Engineer: The target is a BON domain-containing protein from Actinomycetota, and the sequence I have may be only one domain of it. The binder is a nanobody. Numbering runs sequentially along each chain as shown, not by an antibody scheme.
Target sequence: MHAVAEPPVTPTPVGAEELVRPVLDQRRVVVRLRDGETILVGGSPSYEDALVLAQKTILELGDVGEGEWPMLGDRFVNPDAIVSVDVLRWT
Starting binder: QVQLQESGGGLVQPGGSLRLSCAASGRTISSYLGSWFRQAPGKEREFVAVANASGRNTFYADSVQGRFTVSRDDAKNTVYLQMNSLKPEDTAVYYCAIEGLVLRGNGESYWGQGTQVTVSA

In silico complex, binder last:
């Protein structure tokens, strides 16, 4: 038996408050470059989940080897150009 | 087929210690984050700890910071969680996961079946 700590979401009946909540709470995590450009890492349904995603991104950046340029979105990015990992509202 | 098998759970007194193991098969863990989550009855799953692929950097939920240590041994293809100073509120099913690296385009994640940890007098 496999275990999923986060099982698939069971659909909620139409008209429930559930249909509104995911849109209002969504966050996105971006990497901000020196020139101010942001690159999307991913989205999360809540602020708390976004903080974990941001920390995972920071942990991954810590594993980038010398001379290695991670791929962010469709770009290979010089790690020296990265200034922050931001948690933003989806819109 | 990738499988994760947790072990090391059980019943322990408050203040005690347990070490959980998560042995992976079917794929090496060397390019994945190694993480732990837990779920108490009637509650949503919560994040516990994560180690990066090299194992050099870790991050913990506030509730376990200073008491739990996540580690990995890539030669044994295993992720560990050392749990010290256990409290009744640590009672939960503990799940390990190996999670894909977003920065390297590895989006697949795999989860174990869970192991029960019960802390009671």
């Amino acid at each position: 038996m496999h275990a999923v700590a986060e099982p698939p979401v069971t659909p909620t009946p139409v008209g429930a408050e559930e249909l509104v909540r995911p849109v209002l709470d969504q966050r996105r995590v971006v990497v901000r470059l020196r020139d101010g450009e942001t690159i999307l890492v991913g989205g999360s349904p809540s602020y708390e989940d976004a903080l974990v995603l941001a920390q995972k991104t920071i942990l991954e950046l810590g594993d980038v080897g010398e001379g290695e340029w991670p791929m962010l979105g469709d770009r290979f990015v010089n790690p020296d150009a990265i200034v922050s990992v931001d948690v933003l509202r989806w819109t | 087929q990738v499988q994760l098998q947790e072990s090391g759970g059980g019943l322990v007194q408050p203040g005690g210690s347990l070490r959980l193991s998560c042995a992976a098969s079917g794929r090496t863990i060397s390019s994945y984050l190694g993480s732990w989550f837990r779920q108490a009855p009637g509650k949503e799953r919560e994040f516990v700890a994560v180690a990066n692929a090299s194992g050099r950097n870790t991050f913990y939920a506030d509730s376990v910071q200073g008491r739990f240590t996540v580690s990995r041994d890539d030669a044994k293809n295993t992720v560990y969680l050392q749990m010290n100073s256990l409290k009744p509120e640590d009672t939960a099913v503990y799940y390990c996961a190996i999670e894909g690296l977003v920065l390297r385009g590895n989006g697949e994640s795999y989860w174990g079946q869970g192991t029960q940890v019960t802390v009671s007098a």
Where does the binder sit?

Analyst: Mostly on a target helix containing K56, L59, E60 and D63, and on the loop just after it. From the binder's CDR1, L33 lies against K56 and E60. In CDR2, N52, A53 and S54 hydrogen-bond to D63, V50 rests on L59, and F59 meets Q55. In CDR3, E99 forms a salt bridge with K56, while V102 and L103 hydrogen-bond to E60 through their backbones. All of this comes from computed structures, and every verdict on binding below is likewise a calculation, not a measurement.

Engineer: Trial 1 is T58→A in CDR2. T58 only grazes the target's L59. Would ordering it give me a better binder than I have now?

Analyst: No, an equivalent binder is predicted, so the parent sequence stays as it is. A58 still only grazes L59, although the modelled pose shifts. With so little contact at stake, losing a small polar group probably costs little.

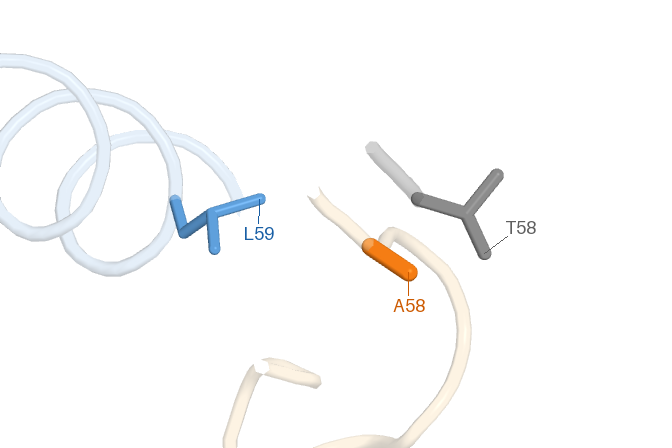
T58→A in the binder, with the old side chain in gray, the new one in orange and target residue L59 in blue. In every panel, a dashed line is a polar contact in that particular model; the text goes by what most predictions agree on, which may be fewer bonds.

Engineer: Trial 2 is S54→G, also in CDR2. S54 hydrogen-bonds to the target's D63 through both its backbone and its side chain. Is the mutation expected to increase the affinity of the binder for the target?

Analyst: No; a large decrease is expected, and the parent sequence is kept. The model of the variant is too uncertain to read new contacts from. Glycine has no side chain to replace the serine hydroxyl, which is the likely problem.

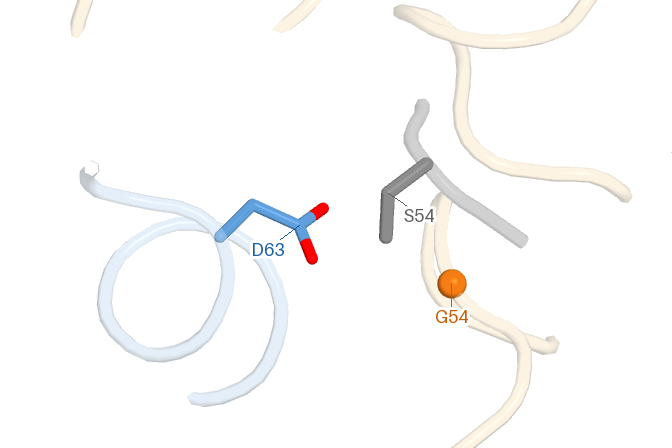
S54→G in the binder, shown with target residue D63.

Engineer: Trial 3 is L33→A in CDR1, where the leucine sits against the target's K56 and E60. Could it give the binder a tighter hold on the target?

Analyst: No, a much looser hold is predicted, and the mutation is dropped. Again no trustworthy arrangement emerges for the variant. Alanine is far smaller than leucine, so it probably leaves nonpolar contact unmade.

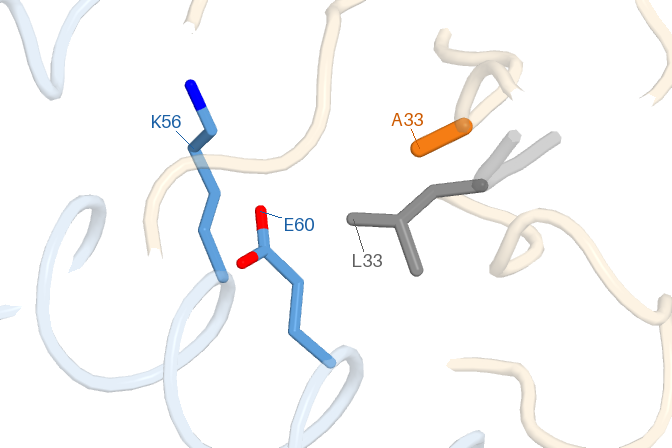
L33→A in the binder, shown with target residues K56 and E60.

Engineer: Trial 4 joins F59→I + L101→R. F59 in CDR2 touches the target's Q55, and L101 in CDR3 touches E60. Would ordering the pair give me a better binder?

Analyst: No, a far worse binder is predicted, so neither mutation is kept. The model doesn't settle the new contacts. One change removes an aromatic ring and the other puts a charge where a nonpolar side chain was; either could hurt, and this trial can't separate them.

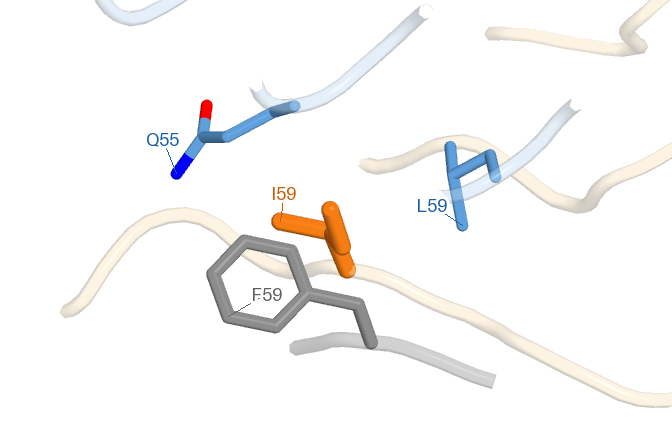
F59→I in the binder, shown with target residues Q55 and L59.

Engineer: Trial 5 is L101→I alone. The parent leucine still rests on E60. Is an increase in affinity expected?

Analyst: Yes, an increase is expected, and I101 joins the parent sequence. The pose shifts, and I101 now meets the target's L53, K56 and E60, with its backbone hydrogen-bonding to E60. The binder's F47 also gains contact with K56. Isoleucine is the same size as leucine but branches differently, so a better fit of shape is the likely reason.

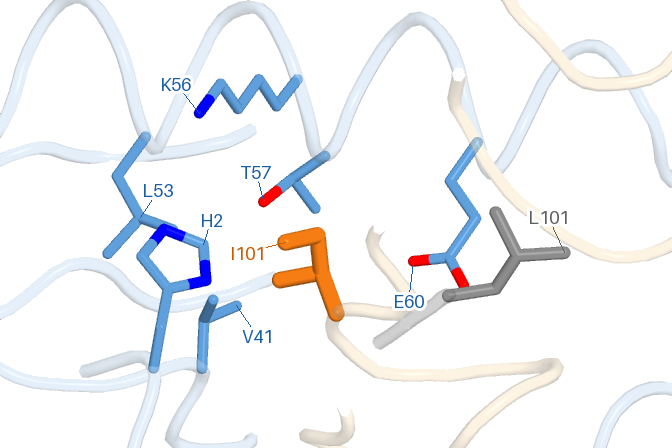
L101→I, with the old binder laid onto the new pose, near target residues L53, K56, T57 and E60.

Engineer: Trial 6 is S31→G + R56→N + V102→I. S31 in CDR1 has no steady target contact. The R56 side chain in CDR2 hydrogen-bonds to the backbone of the target's G62. V102 in CDR3 touches V41 and L72, and its backbone bonds to E60. Could the three together give a tighter hold?

Analyst: Yes, a tighter hold is predicted, and all three are carried forward. G31 and N56 make no steady contact, so the G62 bond is gone, and L33 no longer touches L59. I102, however, reaches T57, E60, L61, P70 and L72, keeps its backbone bond to E60 and adds one to the backbone of M71. Its extra nonpolar bulk may explain the gain, but the trial doesn't isolate it.

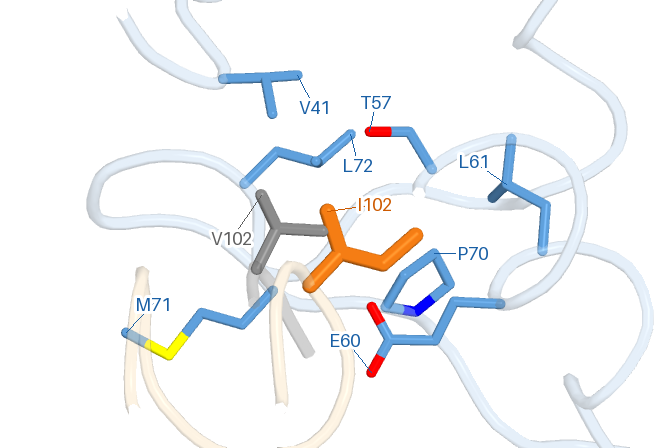
V102→I in the binder, shown with target residues V41, T57, E60, L61, P70, M71 and L72.

Engineer: Trial 7 is T58→A + S109→I. T58 still only grazes L59, and S109, late in CDR3, has no steady target contact. Would this pair give me a better binder?

Analyst: Yes, a better binder is predicted, and both mutations enter the parent sequence. Neither new residue gains a real contact of its own. The pose shifts instead: I101 adds T57 and E60, and L103 adds L61, while I102 gives up packing against E60 and L103 leaves D63 and V64. These exchanges don't clearly explain the gain. T58→A was neutral alone in an earlier background, which hints at S109→I without proving it.

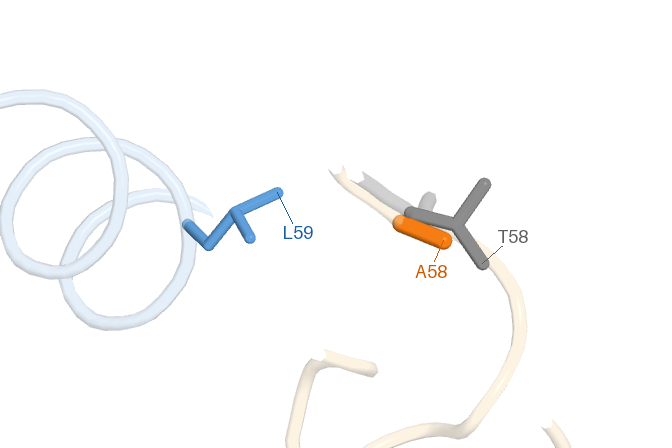
T58→A in the binder, shown with target residue L59.

Engineer: Trial 8 is S54→D. S54 still makes its two kinds of hydrogen bond to D63. Is the mutation expected to raise affinity?

Analyst: No; a decrease is expected, and S54 stays. D54 ends up close to D63 with the same negative charge, and the serine's bonds are no longer seen. Repulsion is the likely cause. A53 gains contact with D63, and I102 with T57 and E60, but I101 loses T57 and L103 loses L61.

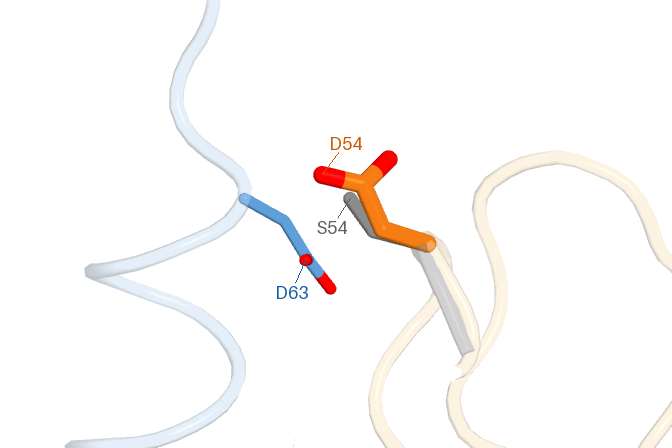
S54→D, with the old binder laid onto the new pose, near target residue D63.

Engineer: Trial 9 is S35→Y + R104→N. S35 in CDR1 just brushes the target's K56, and R104 in CDR3 hydrogen-bonds to E60 through its backbone. Could the pair tighten the hold?

Analyst: No, a much looser hold is predicted, and the parent sequence is unchanged. The variant's contacts can't be read reliably. Tyrosine is much bulkier than serine and may not fit there, but the share owed to R104→N is unknown.

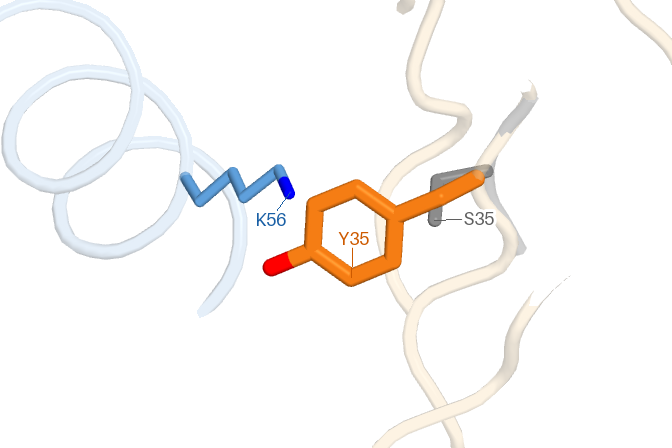
S35→Y, with the variant laid onto the earlier design's pose, near target residue K56.

Engineer: Trial 10 is I102→T. I102 now touches L61 and L72, and its backbone bonds to E60. Would ordering the mutation give me a better binder?

Analyst: No, a worse binder is predicted, so I102 remains. T102 keeps the backbone bond and the L72 contact but loses L61, and I101 loses T57. Threonine is smaller and more polar than isoleucine, which probably suits this nonpolar patch less well.

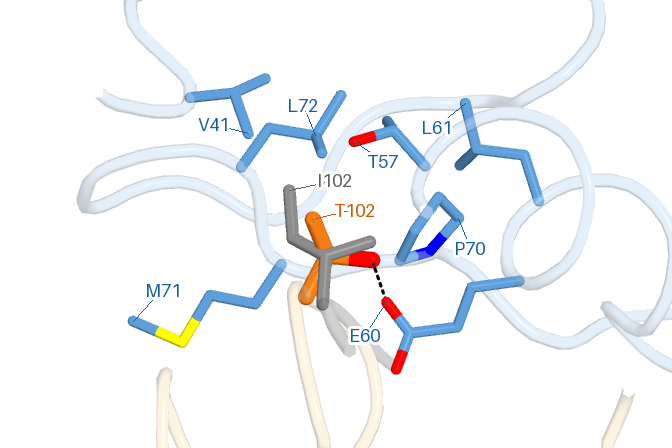
I102→T in the binder, shown with target residues V41, T57, E60, L61, P70, M71 and L72.

Engineer: Trial 11 puts an acid at the same position, I102→D, giving up the same isoleucine contacts. Is an increase in affinity expected?

Analyst: No; a large decrease is expected, and the mutation is rejected. The model gives no dependable view of D102. A negative charge among nonpolar residues, and near the target's E60, is probably unfavorable.

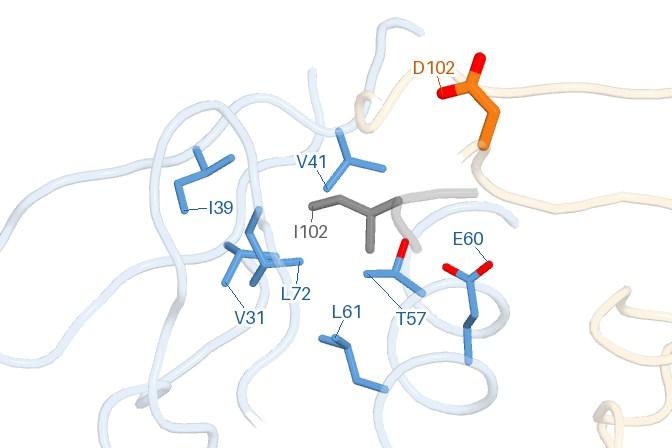
I102→D, with the variant laid onto the earlier design's pose, near target residues V41, E60, L61 and L72.

Engineer: Trial 12 is N56→R + I101→L + I102→L. N56 barely reaches D63. I101 touches L53, K56, T57 and E60 and makes a backbone bond to E60; I102 has the contacts we've just discussed. Could these tighten the hold?

Analyst: No, a looser hold is predicted, and none is adopted. R56 does form a salt bridge with D63. L101 keeps its backbone bond but no longer packs against E60, while L102 keeps its own bond and touches V41 and L72, not L61. Elsewhere, N57 loses L59 and L103 loses L61. The new salt bridge apparently doesn't make up for poorer nonpolar fit, though the three effects are entangled.

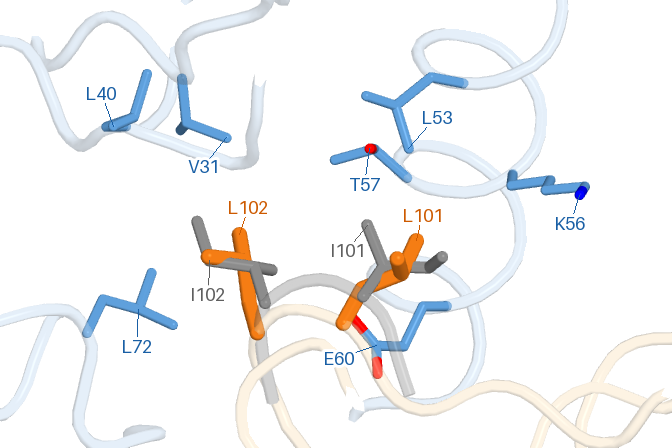
I101→L + I102→L, with the old binder laid onto the new pose, near target residues L53, K56, T57, E60 and L72.

Engineer: Trial 13 is N56→R + I101→L + I102→V, replacing residues with those same parent contacts. Would this version be a better binder?

Analyst: No, a worse binder is predicted, and the parent sequence stands. R56 again pairs with D63, but L101 touches only E60 and loses its backbone bond. V102 keeps its bond and moves to V41, L53, K56 and T57. L103 gains V31, V41 and T57, while L33 loses E60, and F47 and V50 both lose K56. The weaker set of contacts around K56 and E60 may outweigh the added charge pair; no single mutation can be blamed.

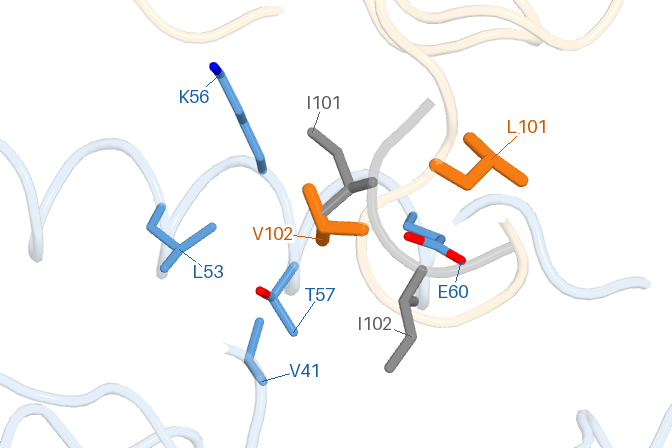
I101→L + I102→V, with the old binder laid onto the new pose, near target residues V41, L53, K56, T57 and E60.

Engineer: Trial 14 is L33→T + S54→D + G100→N. L33 touches K56 and E60, S54 bonds to D63, and G100 in CDR3 only skims E60. Is this expected to increase affinity?

Analyst: No; a large decrease is expected, and all three are discarded. No new contacts can be read with confidence. Less nonpolar surface at 33 and a negative charge facing D63 are plausible causes, but their shares, and that of G100→N, are unresolved.

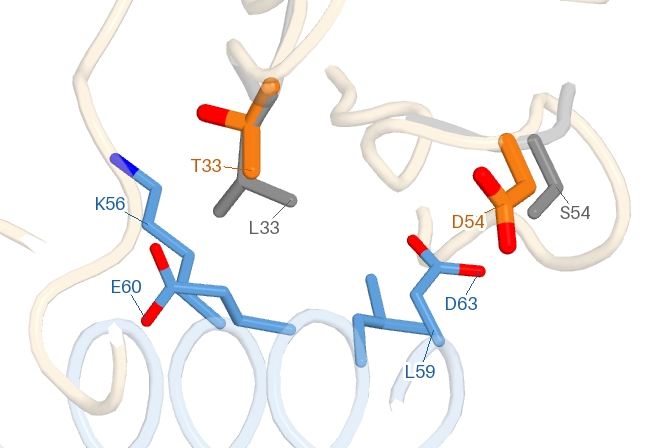
L33→T + S54→D, with the variant laid onto the earlier design's pose, near target residues K56, L59, E60 and D63.

Engineer: Trial 15 is V50→F + A53→P + I101→F. V50 touches K56 and L59, A53 makes a backbone bond to D63, and I101 has its four packing contacts plus the backbone bond to E60. Could the larger side chains tighten the hold?

Analyst: No, a much looser hold is predicted, so the parent sequence stays. F50 adds Q55, P53 packs against E60 and D63, and F101 adds V41. Yet the backbone bonds at 53 and 101 disappear, N52 loses D63 altogether, and F47 loses K56. The added bulk probably costs more in polar contacts than it gains in packing.

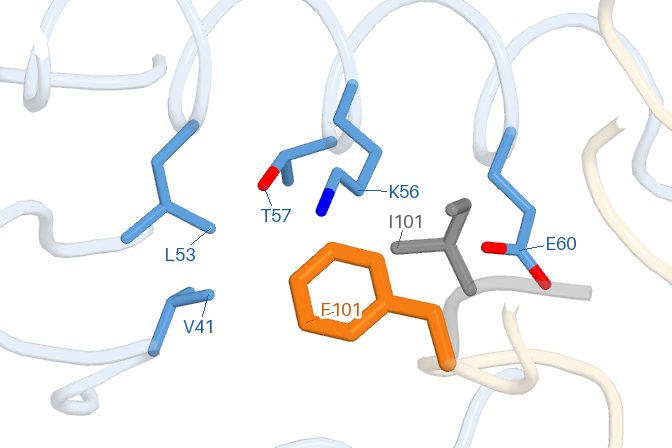
I101→F in the binder, shown with target residues V41, L53, K56, T57 and E60.

Engineer: Trial 16 is S54→T, at the serine that bonds to D63 through backbone and side chain. Would it give me a better binder?

Analyst: No, an equivalent binder is predicted, and S54 is retained. T54 makes the same two kinds of hydrogen bond to D63. Threonine keeps the hydroxyl, and its extra methyl seems to be tolerated.

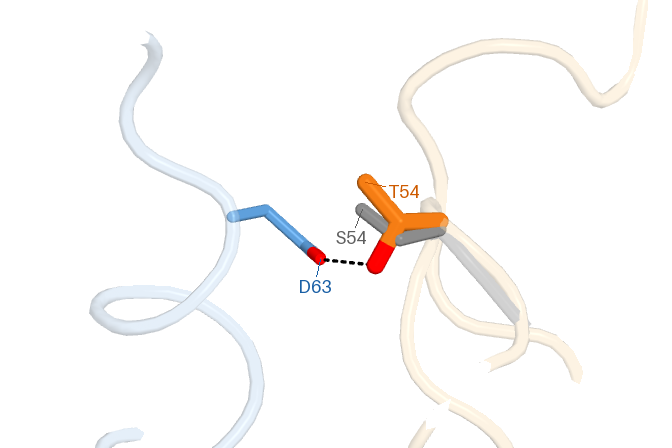
S54→T, with the old binder laid onto the new pose, near target residue D63.

Engineer: Trial 17 is A53→S + I102→F + R104→P. A53 and R104 make backbone bonds to D63 and E60 respectively; I102 touches L61 and L72 and also bonds to E60. Is an increase in affinity expected?

Analyst: No; a large decrease is expected, and the parent sequence is kept. S53 now bonds to E60 instead of D63, through backbone and side chain. F102 packs against E60, L61, P70 and L72 but loses its backbone bond, and P104 has no steady contact. R45 gains a salt bridge with D49, while F47 loses K56, V50 loses L59 and N52 loses its bond to D63. The lost hydrogen bonds probably matter, but the three mutations can't be separated.

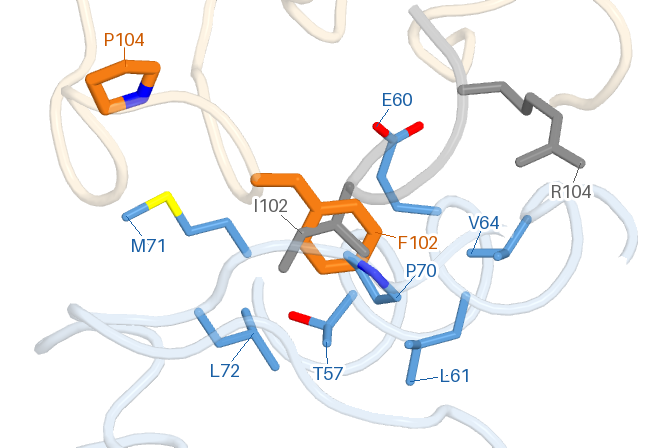
I102→F + R104→P in the binder, shown with target residues E60, L61, P70, M71 and L72.

Engineer: Which sequence is the overall best, and what sets it apart?

Analyst: The parent sequence that came out of trial 7. It carries S31→G, R56→N, T58→A, L101→I, V102→I and S109→I, and is predicted to bind far better than the starting binder.
Best binder: QVQLQESGGGLVQPGGSLRLSCAASGRTISGYLGSWFRQAPGKEREFVAVANASGNNAFYADSVQGRFTVSRDDAKNTVYLQMNSLKPEDTAVYYCAIEGIILRGNGEIYWGQGTQVTVSA

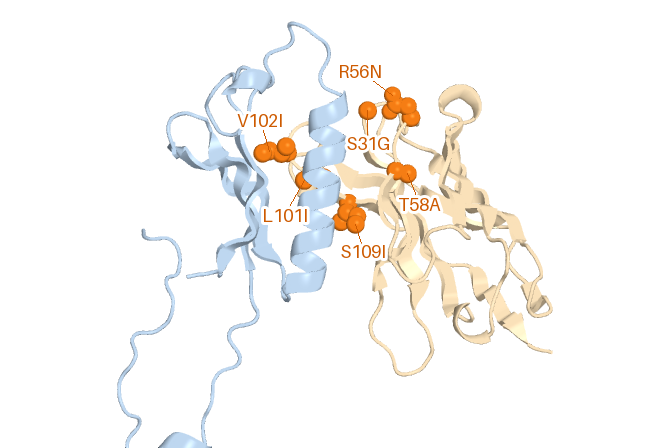
The whole final complex, with the target in pale blue, the binder in pale orange and the side chains that differ from the start as orange spheres.

Engineer: So what does this target want from a binder?

Analyst: The predictions favor nonpolar side chains of the right shape over K56, E60 and the neighboring L61 and L72. Keep leucine at 33: alanine alone is predicted to be far worse, and threonine appears only in a failing group. Isoleucine is the best choice seen at 101, where the switch from leucine helped by itself. It is also favored at 102, where threonine and aspartate each hurt alone; leucine, valine and phenylalanine did poorly there only in combinations, so their own effects are less certain.

At 54, facing D63, the binder wants a small side chain with a hydroxyl. Serine and threonine look equivalent, while glycine and aspartate lose out. Preserve the backbone bonds from 53 to D63 and from 101 through 104 to E60, and be wary of proline or bulky rings there, although those were tested only in groups. E99, which pairs with K56, was never changed, so keeping it is sensible but untested.

Avoid adding acids near D63 and E60. Don't count on a new salt bridge to rescue a poorer fit either: arginine at 56 reached D63 in two combinations that were still predicted to be worse. Position 58 tolerates alanine, and the benefits of the changes at 31, 56 and 109 remain unassigned.